# Editing an antibody against a HicA toxin

The target is a HicA-family toxin from an Anaerococcus toxin-antitoxin system: MTNDTIYGTIIAGGEKYLTKKDKLIKKMKTNPNNISPDEIEKVLEWEGFERRKSNAGSHKVFKRKSDGKVFNLVLARNPVKKYQVEDLLKILDGED

The starting binder is an antibody Fv: VH: QVQLQQSGAELVRPGTSVKMSCKAAGYHFEYYPRGWIKQRPGHGLEWIGDIYLVEGYINYNEKFKVKATLTADTSSVTAYMQLSSLTSEDSAIYYCTREDPSLRRYWGQGTLVTVSA VL: DIVMTQSPSSLAMSVGQKVTLSCKSSQSLSDDDDDDAWLAWYQQKPGQSPKMLVYFLSNRNSGVPDRFIGSGSGTDFTLTISSVQAEDLADYFCQQYYSSSLTFGAGTKLELK

Co-folded model of the target and the binder:
């Protein structure tokens, strides 16, 4: 399990126990123009997606075996284009 | 639901050009690539090319690189295809398509082009 | 370009029968260890644009009935309709997107007896 659970000393005190995934998803929602390809790939990995070997050059295709969902990271530039960040968030929310 | 709105049918003469449009404003995935596909009776489906609206990248089928010119207007989320030097071989239905983030492909209603002397 | 060969070219069936449509590619549409392939199936009813039924070999698109089953591996692929319905009268096309140069099969016309 690659997610850190920081749930420990500070539950009643209001200190946050957000996972690294939760923090990055929050960043994607609040600052979608400043998300790196590495950050997108970490979220995909934490969400259970595995990268497919791609023969189409600049495409990075990810598939989640649990439900068969697919995400294509188009032209993996840094930063990732905002529309792709927003579309990933929609997929993670169960759209489609 | 995703819908593509293609421009209306064209009746044109040989040797001329025609330009058609494909708009998807208001859809979640409006910035993903647009493709163009030709269908003639007896010749099946032929992929013409894809244009990546935001990135500006165009991937042409080599067979159509001279015949077809793909352009786009990102602000109106509209893709265009111009066919040049029309002949009877260009009479077809031309479909606009849109990818989604999962590489599914959705098709517009088609634009019928009839090239007649 | 990857050549896609569909068979049969046409087929007449009765409602309720199982239909198997064949699609063969001139080269593999999947990489080692993949359990899917870069293959889609489309249905085109008379007078309509094509609609995607299946993508990545076996994923049914939203709203596609369970009777449509994509399968295969390597260069050999099938679309199975487990119990044909009257509304399934259409042309069926396979399409590869393994390469950046997309190609389609010539199609199979499904007719009802």
């Amino acid at each position: 399990m690659t997610n850190d659970t920081i749930y420990g000393t500070i539950i009643a005190g209001g200190e946050k126990y957000l996972t690294k995934k939760d923090k990055l998803i929050k960043k994607m929602k609040t600052n979608p123009n400043n998300i790196s390809p590495d950050e997108i790939e970490k979220v995909l990995e934490w969400e259970g997606f595995e990268r497919r070997k791609s023969n189409a050059g600049s495409h990075k295709v990810f598939k989640r075996k649990s439900d068969g969902k697919v995400f294509n990271l188009v032209l993996a530039r840094n930063p990732v284009k905002k529309y792709q960040v927003e579309d990933l968030l929609k997929i993670l929310d169960g759209e489609d | 639901q995703v819908q593509l709105q293609q421009s209306g049918a064209e009746l044109v003469r040989p040797g001329t050009s025609v330009k058609m449009s494909c708009k998807a404003a208001g859809y979640h995935f409006e910035y993903y690539p647009r493709g163009w596909i030709k269908q003639r009776p007896g010749h099946g489906l032929e992929w013409i090319g894809d244009i990546y609206l935001v990135e500006g990248y165009i991937n042409y089928n080599e067979k159509f690189k001279v015949k077809a010119t793909l352009t786009a207007d990102t602000s109106s989320v509209t893709a265009y295809m111009q066919l040049s030097s029309l002949t009877s071989e260009d009479s077809a239905i031309y479909y606009c398509t849109r990818e989604d983030p999962s590489l599914r492909r959705y098709w517009g209603q088609g634009t019928l082009v009839t090239v007649s002397a | 370009d990857i050549v896609m060969t569909q068979s049969p070219s046409s087929l007449a069936m009765s409602v309720g029968q199982k239909v198997t449509l064949s699609c063969k590619s001139s080269q593999s549409l999947s990489d080692d260890d993949d359990d899917d392939a870069w293959l889609a199936w489309y249905q085109q009813k008379p007078g309509q644009s094509p609609k995607m039924l299946v993508y990545f070999l076996s994923n049914r698109n939203s709203g596609v009935p369970d009777r449509f089953i994509g399968s295969g591996s390597g260069t050999d692929f099938t679309l199975t309709i487990s119990s044909v319905q009257a509304e399934d009268l259409a042309d069926y096309f396979c399409q590869q997107y393994y390469s950046s140069s997309l190609t389609f099969g010539a199609g199979t016309k499904l007719e009802l007896k």

The site spans target strands carrying V61, V70, F71 and N72, a helical stretch carrying Y83, Q84 and D87, and neighboring loops. The heavy chain covers the helix and part of the strands, while the light chain reaches across the strands to the target's basic R52, K53 and K63. Residues are numbered sequentially along each chain, not by an antibody convention.

Every structure and outcome here comes from structure prediction, and no binding has been measured. Each design is compared with the parent sequence, meaning the best so far.

## Design 1: light-chain S100->G

What happens when light-chain S100, in CDR-L3, loses its side chain?

Result: Predicted binding is essentially unchanged. Neither serine nor glycine keeps a steady hold on the target. Elsewhere, contacts come and go without net effect: heavy-chain E55, for instance, exchanges a hydrogen bond to target Y83 for a salt bridge with target R77. The starting binder remains the parent sequence.

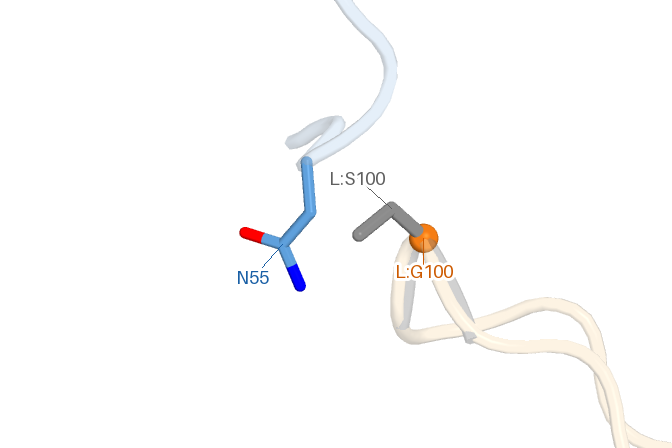
Light-chain S100->G and target N55, with the old binder laid onto the new pose, the old side chain in gray, the new residue in orange and the target in blue. Dashes in these pictures mark polar contacts in a single prediction; the discussion ignores those that don't recur across predictions.

## Design 2: heavy-chain S102->I

How does the complex respond to isoleucine in place of heavy-chain S102, in CDR-H3?

Result: This design is a poorer predicted binder. Serine rests against target V70 and hydrogen-bonds to its backbone. Isoleucine keeps the packing but has no hydroxyl for the bond, which probably explains the loss. Serine stays.

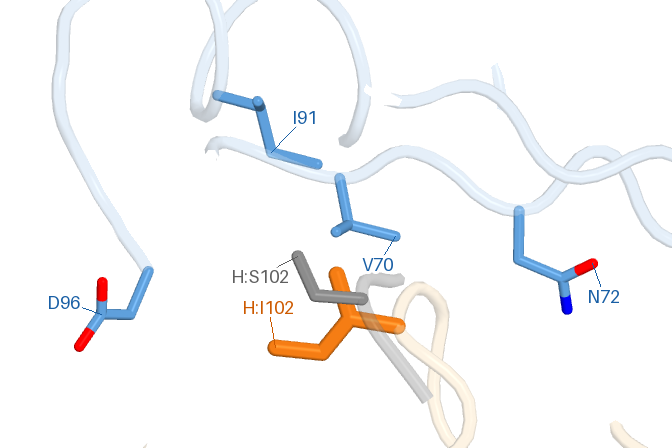
Heavy-chain S102->I with target V70, N72, I91 and D96.

## Design 3: heavy-chain D100->S

Does it matter if heavy-chain D100, also in CDR-H3, becomes an uncharged serine?

Result: The prediction hardly moves. Aspartate sits near the like charge of target D96, whereas serine only grazes that residue. Relieving repulsion ought to help, but heavy-chain S102 also switches its hydrogen bond from the backbone of target V70 to target D96, and the effects may cancel. The edit is not kept.

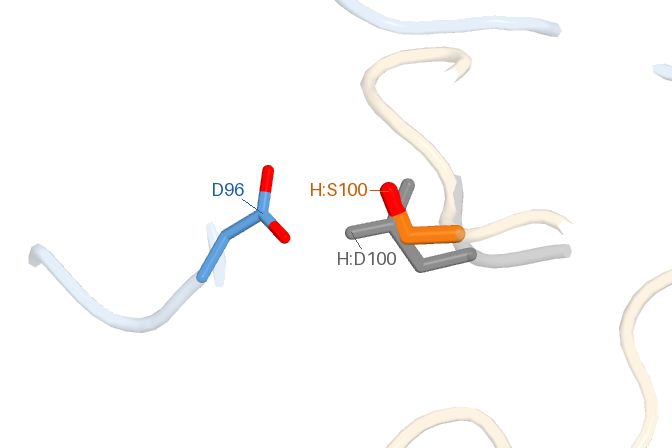
Heavy-chain D100->S with target D96.

## Design 4: heavy-chain R104->F

What follows from trading the positive charge of heavy-chain R104, in CDR-H3, for a phenylalanine ring?

Result: The edit is predicted to destabilize the complex severely. Arginine forms a salt bridge with target D96, which phenylalanine cannot do. Its charge may also ease the closeness of heavy-chain D100 to that same aspartate. These are inferences from the parent sequence, because the variant cannot be placed reliably on the target. Arginine is retained.

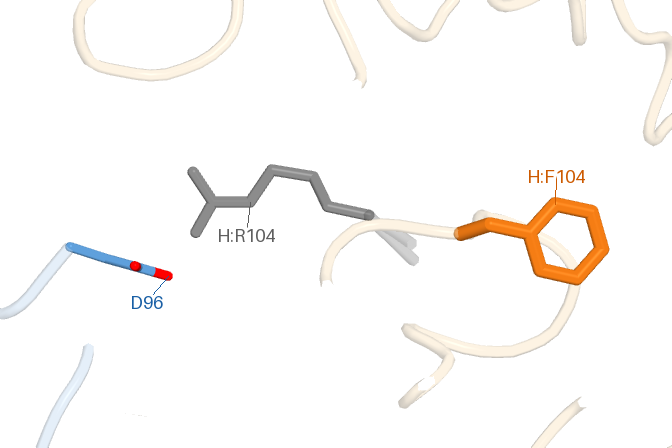
Heavy-chain R104->F laid onto the earlier pose, with target D96.

## Design 5: heavy-chain Y57->N

Suppose heavy-chain Y57, in CDR-H2, shrinks to asparagine: which way does the prediction go?

Result: It stays about level. Tyrosine lies against target L75, which asparagine scarcely reaches, so that contact seems to contribute little. The parent sequence stands.

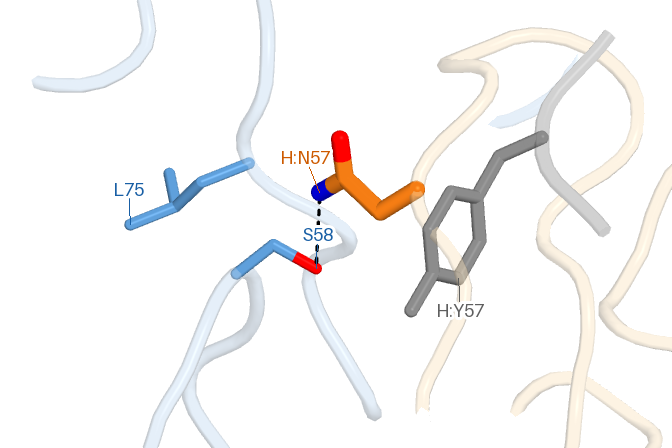
Heavy-chain Y57->N with target S58 and L75.

## Design 6: heavy-chain P101->S

What does serine do in place of the rigid heavy-chain P101, in CDR-H3?

Result: The design is a better predicted binder. Proline packs against target F71 and I91 and makes a backbone-to-backbone hydrogen bond with target N72. Serine gives up I91, keeps the F71 and N72 contacts, and adds hydrogen bonds to target Q84 and D87. A small polar residue plausibly suits this spot because it can pair with the strand while bonding to the helix. Heavy-chain Y32 also gains a hydrogen bond to target D87. This design becomes the parent sequence.

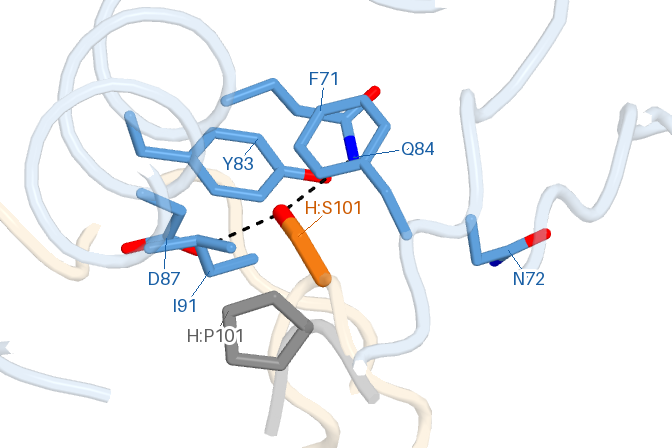
Heavy-chain P101->S with target F71, N72, Y83, Q84, D87 and I91.

## Design 7: heavy-chain Y31->E

How does glutamate compare with the aromatic heavy-chain Y31, in CDR-H1?

Result: Glutamate is predicted to stabilize the complex. Tyrosine leans on target Y83, whereas glutamate only brushes it, and heavy-chain P33 now packs there. Heavy-chain H28 meanwhile loses its hold on target E86. A negative charge might suit the neighborhood of target K81 and K82, but no salt bridge appears, and the contacts do not clearly explain the gain. The edit joins heavy-chain P101->S in the parent sequence.

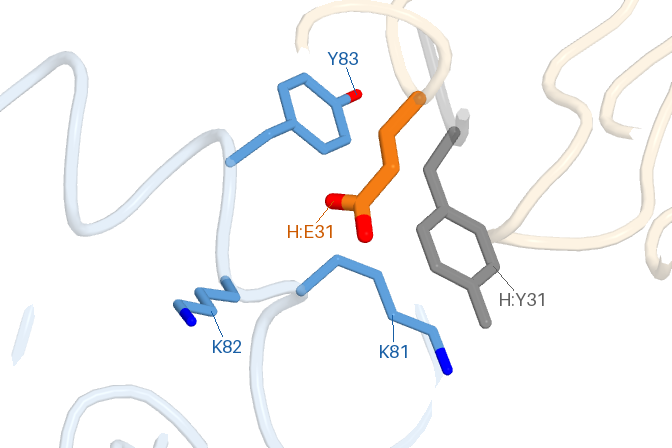
Heavy-chain Y31->E with target K81, K82 and Y83.

## Design 8: heavy-chain Y57->L

On this background, what comes of changing heavy-chain Y57 to leucine?

Result: Predicted binding is much the same. Tyrosine by now contacts target S58 and V74 and hydrogen-bonds to the S58 backbone, while leucine makes no lasting contact. As with asparagine, the ring appears dispensable. The edit is set aside.

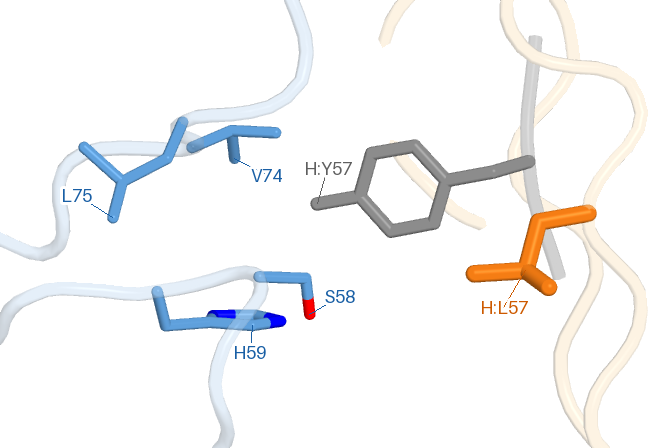
Heavy-chain Y57->L with target S58, H59, V74 and L75.

## Design 9: heavy-chain S102->P

What if heavy-chain S102 becomes proline?

Result: This is a far poorer predicted binder. Serine hydrogen-bonds to the backbone of target V70, and the variant has no trustworthy pose for comparison. Like isoleucine, proline lacks the hydroxyl. It also restricts the backbone, which may disturb the neighboring pairing of heavy-chain S101 with target N72. The parent sequence keeps its serine.

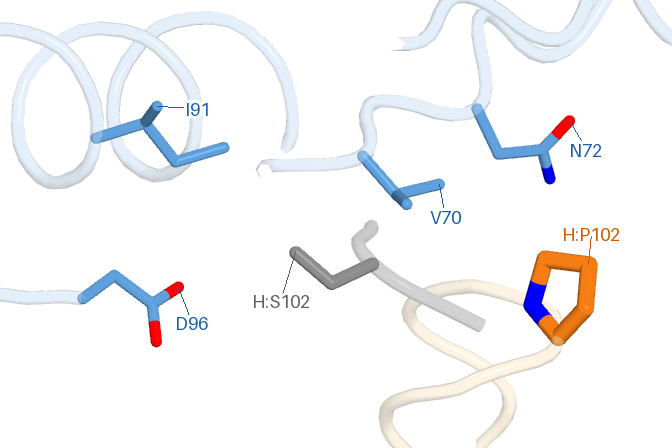
Heavy-chain S102->P laid onto the earlier pose, with target V70, N72, I91 and D96.

## Design 10: light-chain F56->V

What is the effect of cutting light-chain F56, in CDR-L2, down to valine?

Result: The complex is predicted to be about as stable as before. The ring packs against target V70, while valine only skims target K63, G68 and V70. Heavy-chain L103 picks up contact with target V70, perhaps compensating. Phenylalanine stays.

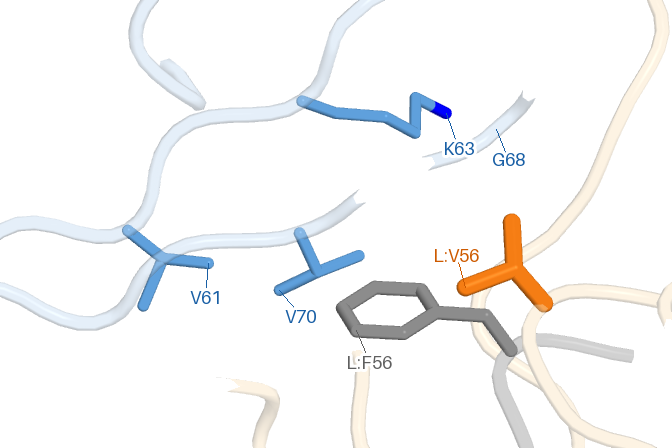
Light-chain F56->V with target V61, K63, G68 and V70.

## Design 11: heavy-chain S101->N

How does the larger asparagine fare in place of heavy-chain S101?

Result: The two are comparable predicted binders. Asparagine preserves the packing against target F71 and D87, the backbone bonds to N72 and D87, and the hydrogen bond to Q84. It loses serine's side-chain bond to target D87, but adds one to the N72 backbone and rests against Y83 and Q84. Either polar side chain apparently serves, and serine is retained.

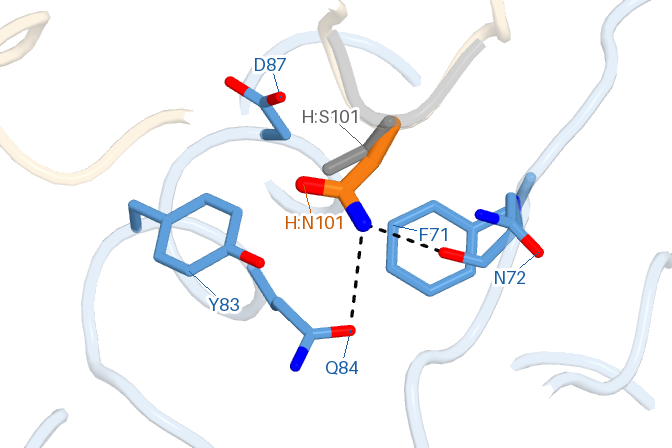
Heavy-chain S101->N with target F71, N72, Y83, Q84 and D87.

## Design 12: heavy-chain V54->T

Threonine resembles valine in shape but carries a hydroxyl, so what happens when it replaces heavy-chain V54, in CDR-H2?

Result: There is no appreciable predicted change. Valine touches target K81 and Y83, and threonine keeps only K81. Other heavy-chain residues also cover target Y83, which may make the loss tolerable. The edit is not carried forward.

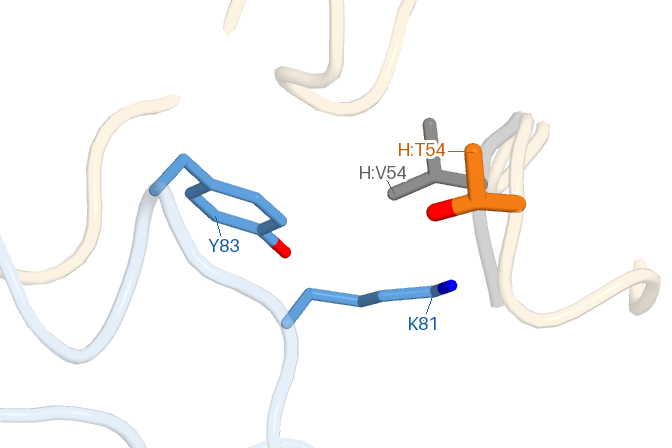
Heavy-chain V54->T with target K81 and Y83.

## Design 13: light-chain D33->N

What does it mean for the acidic CDR-L1 loop if light-chain D33 becomes a neutral asparagine?

Result: Predicted binding holds steady. Aspartate makes only glancing contact with target K65, and asparagine has no consistent partner, so little seems to depend on this charge in this pose. The parent sequence is unchanged.

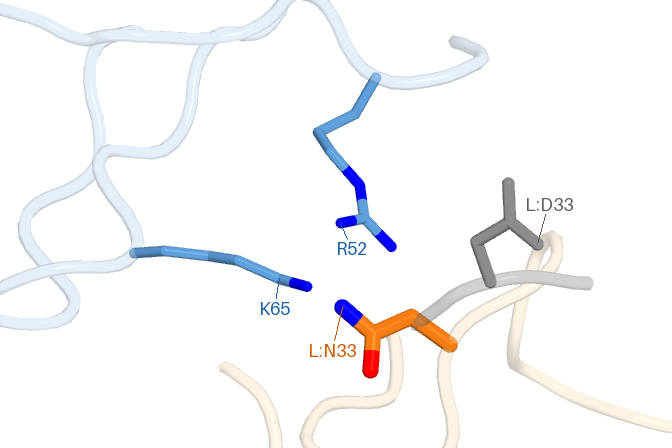
Light-chain D33->N with target R52 and K65.

## Design 14: heavy-chain E31->V

Back in CDR-H1, how does a hydrophobic valine compare with heavy-chain E31?

Result: Valine is predicted to destabilize the complex. Glutamate hardly meets target Y83, whereas valine packs against target K81 and Q84. However, the pose shifts, and despite new packing on target V74 and L75, heavy-chain Y32, P33 and V54 lose their packing on target D87, Y83 and K81, respectively. The rearrangement may cost more than the new contacts return. Glutamate stays.

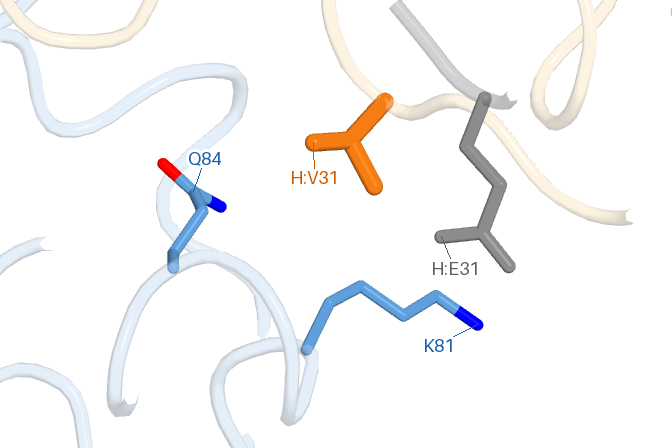
Heavy-chain E31->V with target K81 and Q84, the old binder laid onto the new pose.

## Design 15: light-chain W38->Y

What happens when one aromatic replaces another, with light-chain W38 in CDR-L1 becoming tyrosine?

Result: Tyrosine gives a better predicted binder. Tryptophan lies against target R52 and V61. Tyrosine gives up the R52 packing, keeps V61 and hydrogen-bonds to the backbone of target K53. The likely advantage is a ring that still covers the valine while its hydroxyl anchors the adjacent loop. The edit enters the parent sequence.

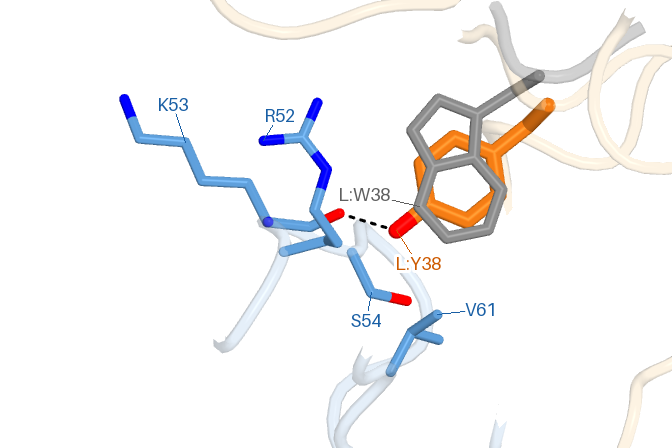
Light-chain W38->Y with target R52, K53, S54 and V61.

## Design 16: heavy-chain S101->G

What if heavy-chain S101 is reduced to glycine?

Result: The design is a poorer predicted binder. Glycine keeps the backbone pairing with target N72, but loses the packing against target F71 and D87 and the hydrogen bonds to Q84 and D87. Together with proline, serine and asparagine, this suggests that the position benefits from polar contact with the helix. The edit is dropped.

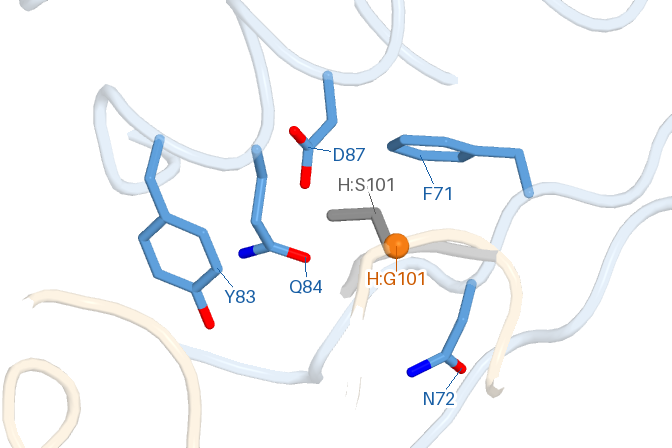
Heavy-chain S101->G with target F71, N72, Y83, Q84 and D87.

## Heavy-chain Y31->E / heavy-chain P101->S / light-chain W38->Y

Design 15, which carries these edits, is the best overall and a far better predicted binder than the start. Its sequence is: VH: QVQLQQSGAELVRPGTSVKMSCKAAGYHFEEYPRGWIKQRPGHGLEWIGDIYLVEGYINYNEKFKVKATLTADTSSVTAYMQLSSLTSEDSAIYYCTREDSSLRRYWGQGTLVTVSA VL: DIVMTQSPSSLAMSVGQKVTLSCKSSQSLSDDDDDDAYLAWYQQKPGQSPKMLVYFLSNRNSGVPDRFIGSGSGTDFTLTISSVQAEDLADYFCQQYYSSSLTFGAGTKLELK

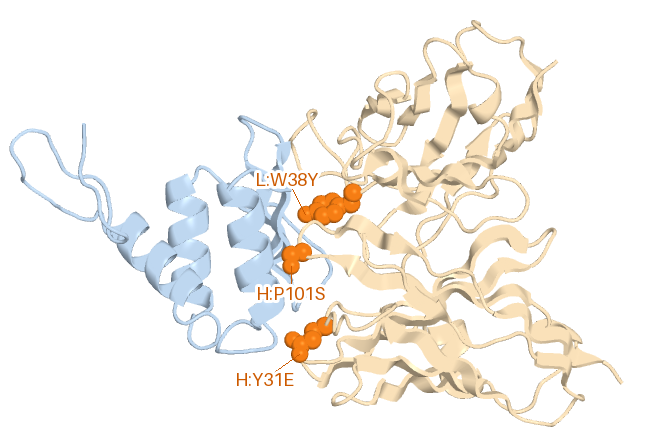
The final complex, with the target in pale blue, the binder in pale orange and the edited side chains as orange spheres.

What, then, does this target want from a binder? In CDR-H3, the predictions favor a compact polar residue at heavy-chain position 101, serine or asparagine, linking target N72 to the helix at Q84 and D87. Beside it they favor heavy-chain S102, which bonds to the backbone of target V70. Heavy-chain R104 is strongly preferred to phenylalanine, although its salt bridge is not among the final contacts.

Around this center, they favor glutamate over tyrosine or valine at heavy-chain position 31, and tyrosine at light-chain position 38. In the final model, heavy-chain Y32, P33, V54 and E55 surround target Y83, while light-chain D31, D33 and D36 form salt bridges with target R52. Heavy-chain position 57 and light-chain position 56 tolerate the smaller side chains tried.

The predictions argue against proline or glycine at heavy-chain position 101, isoleucine or proline at 102, phenylalanine at 104, and valine at 31, where extra contact comes with a displaced pose.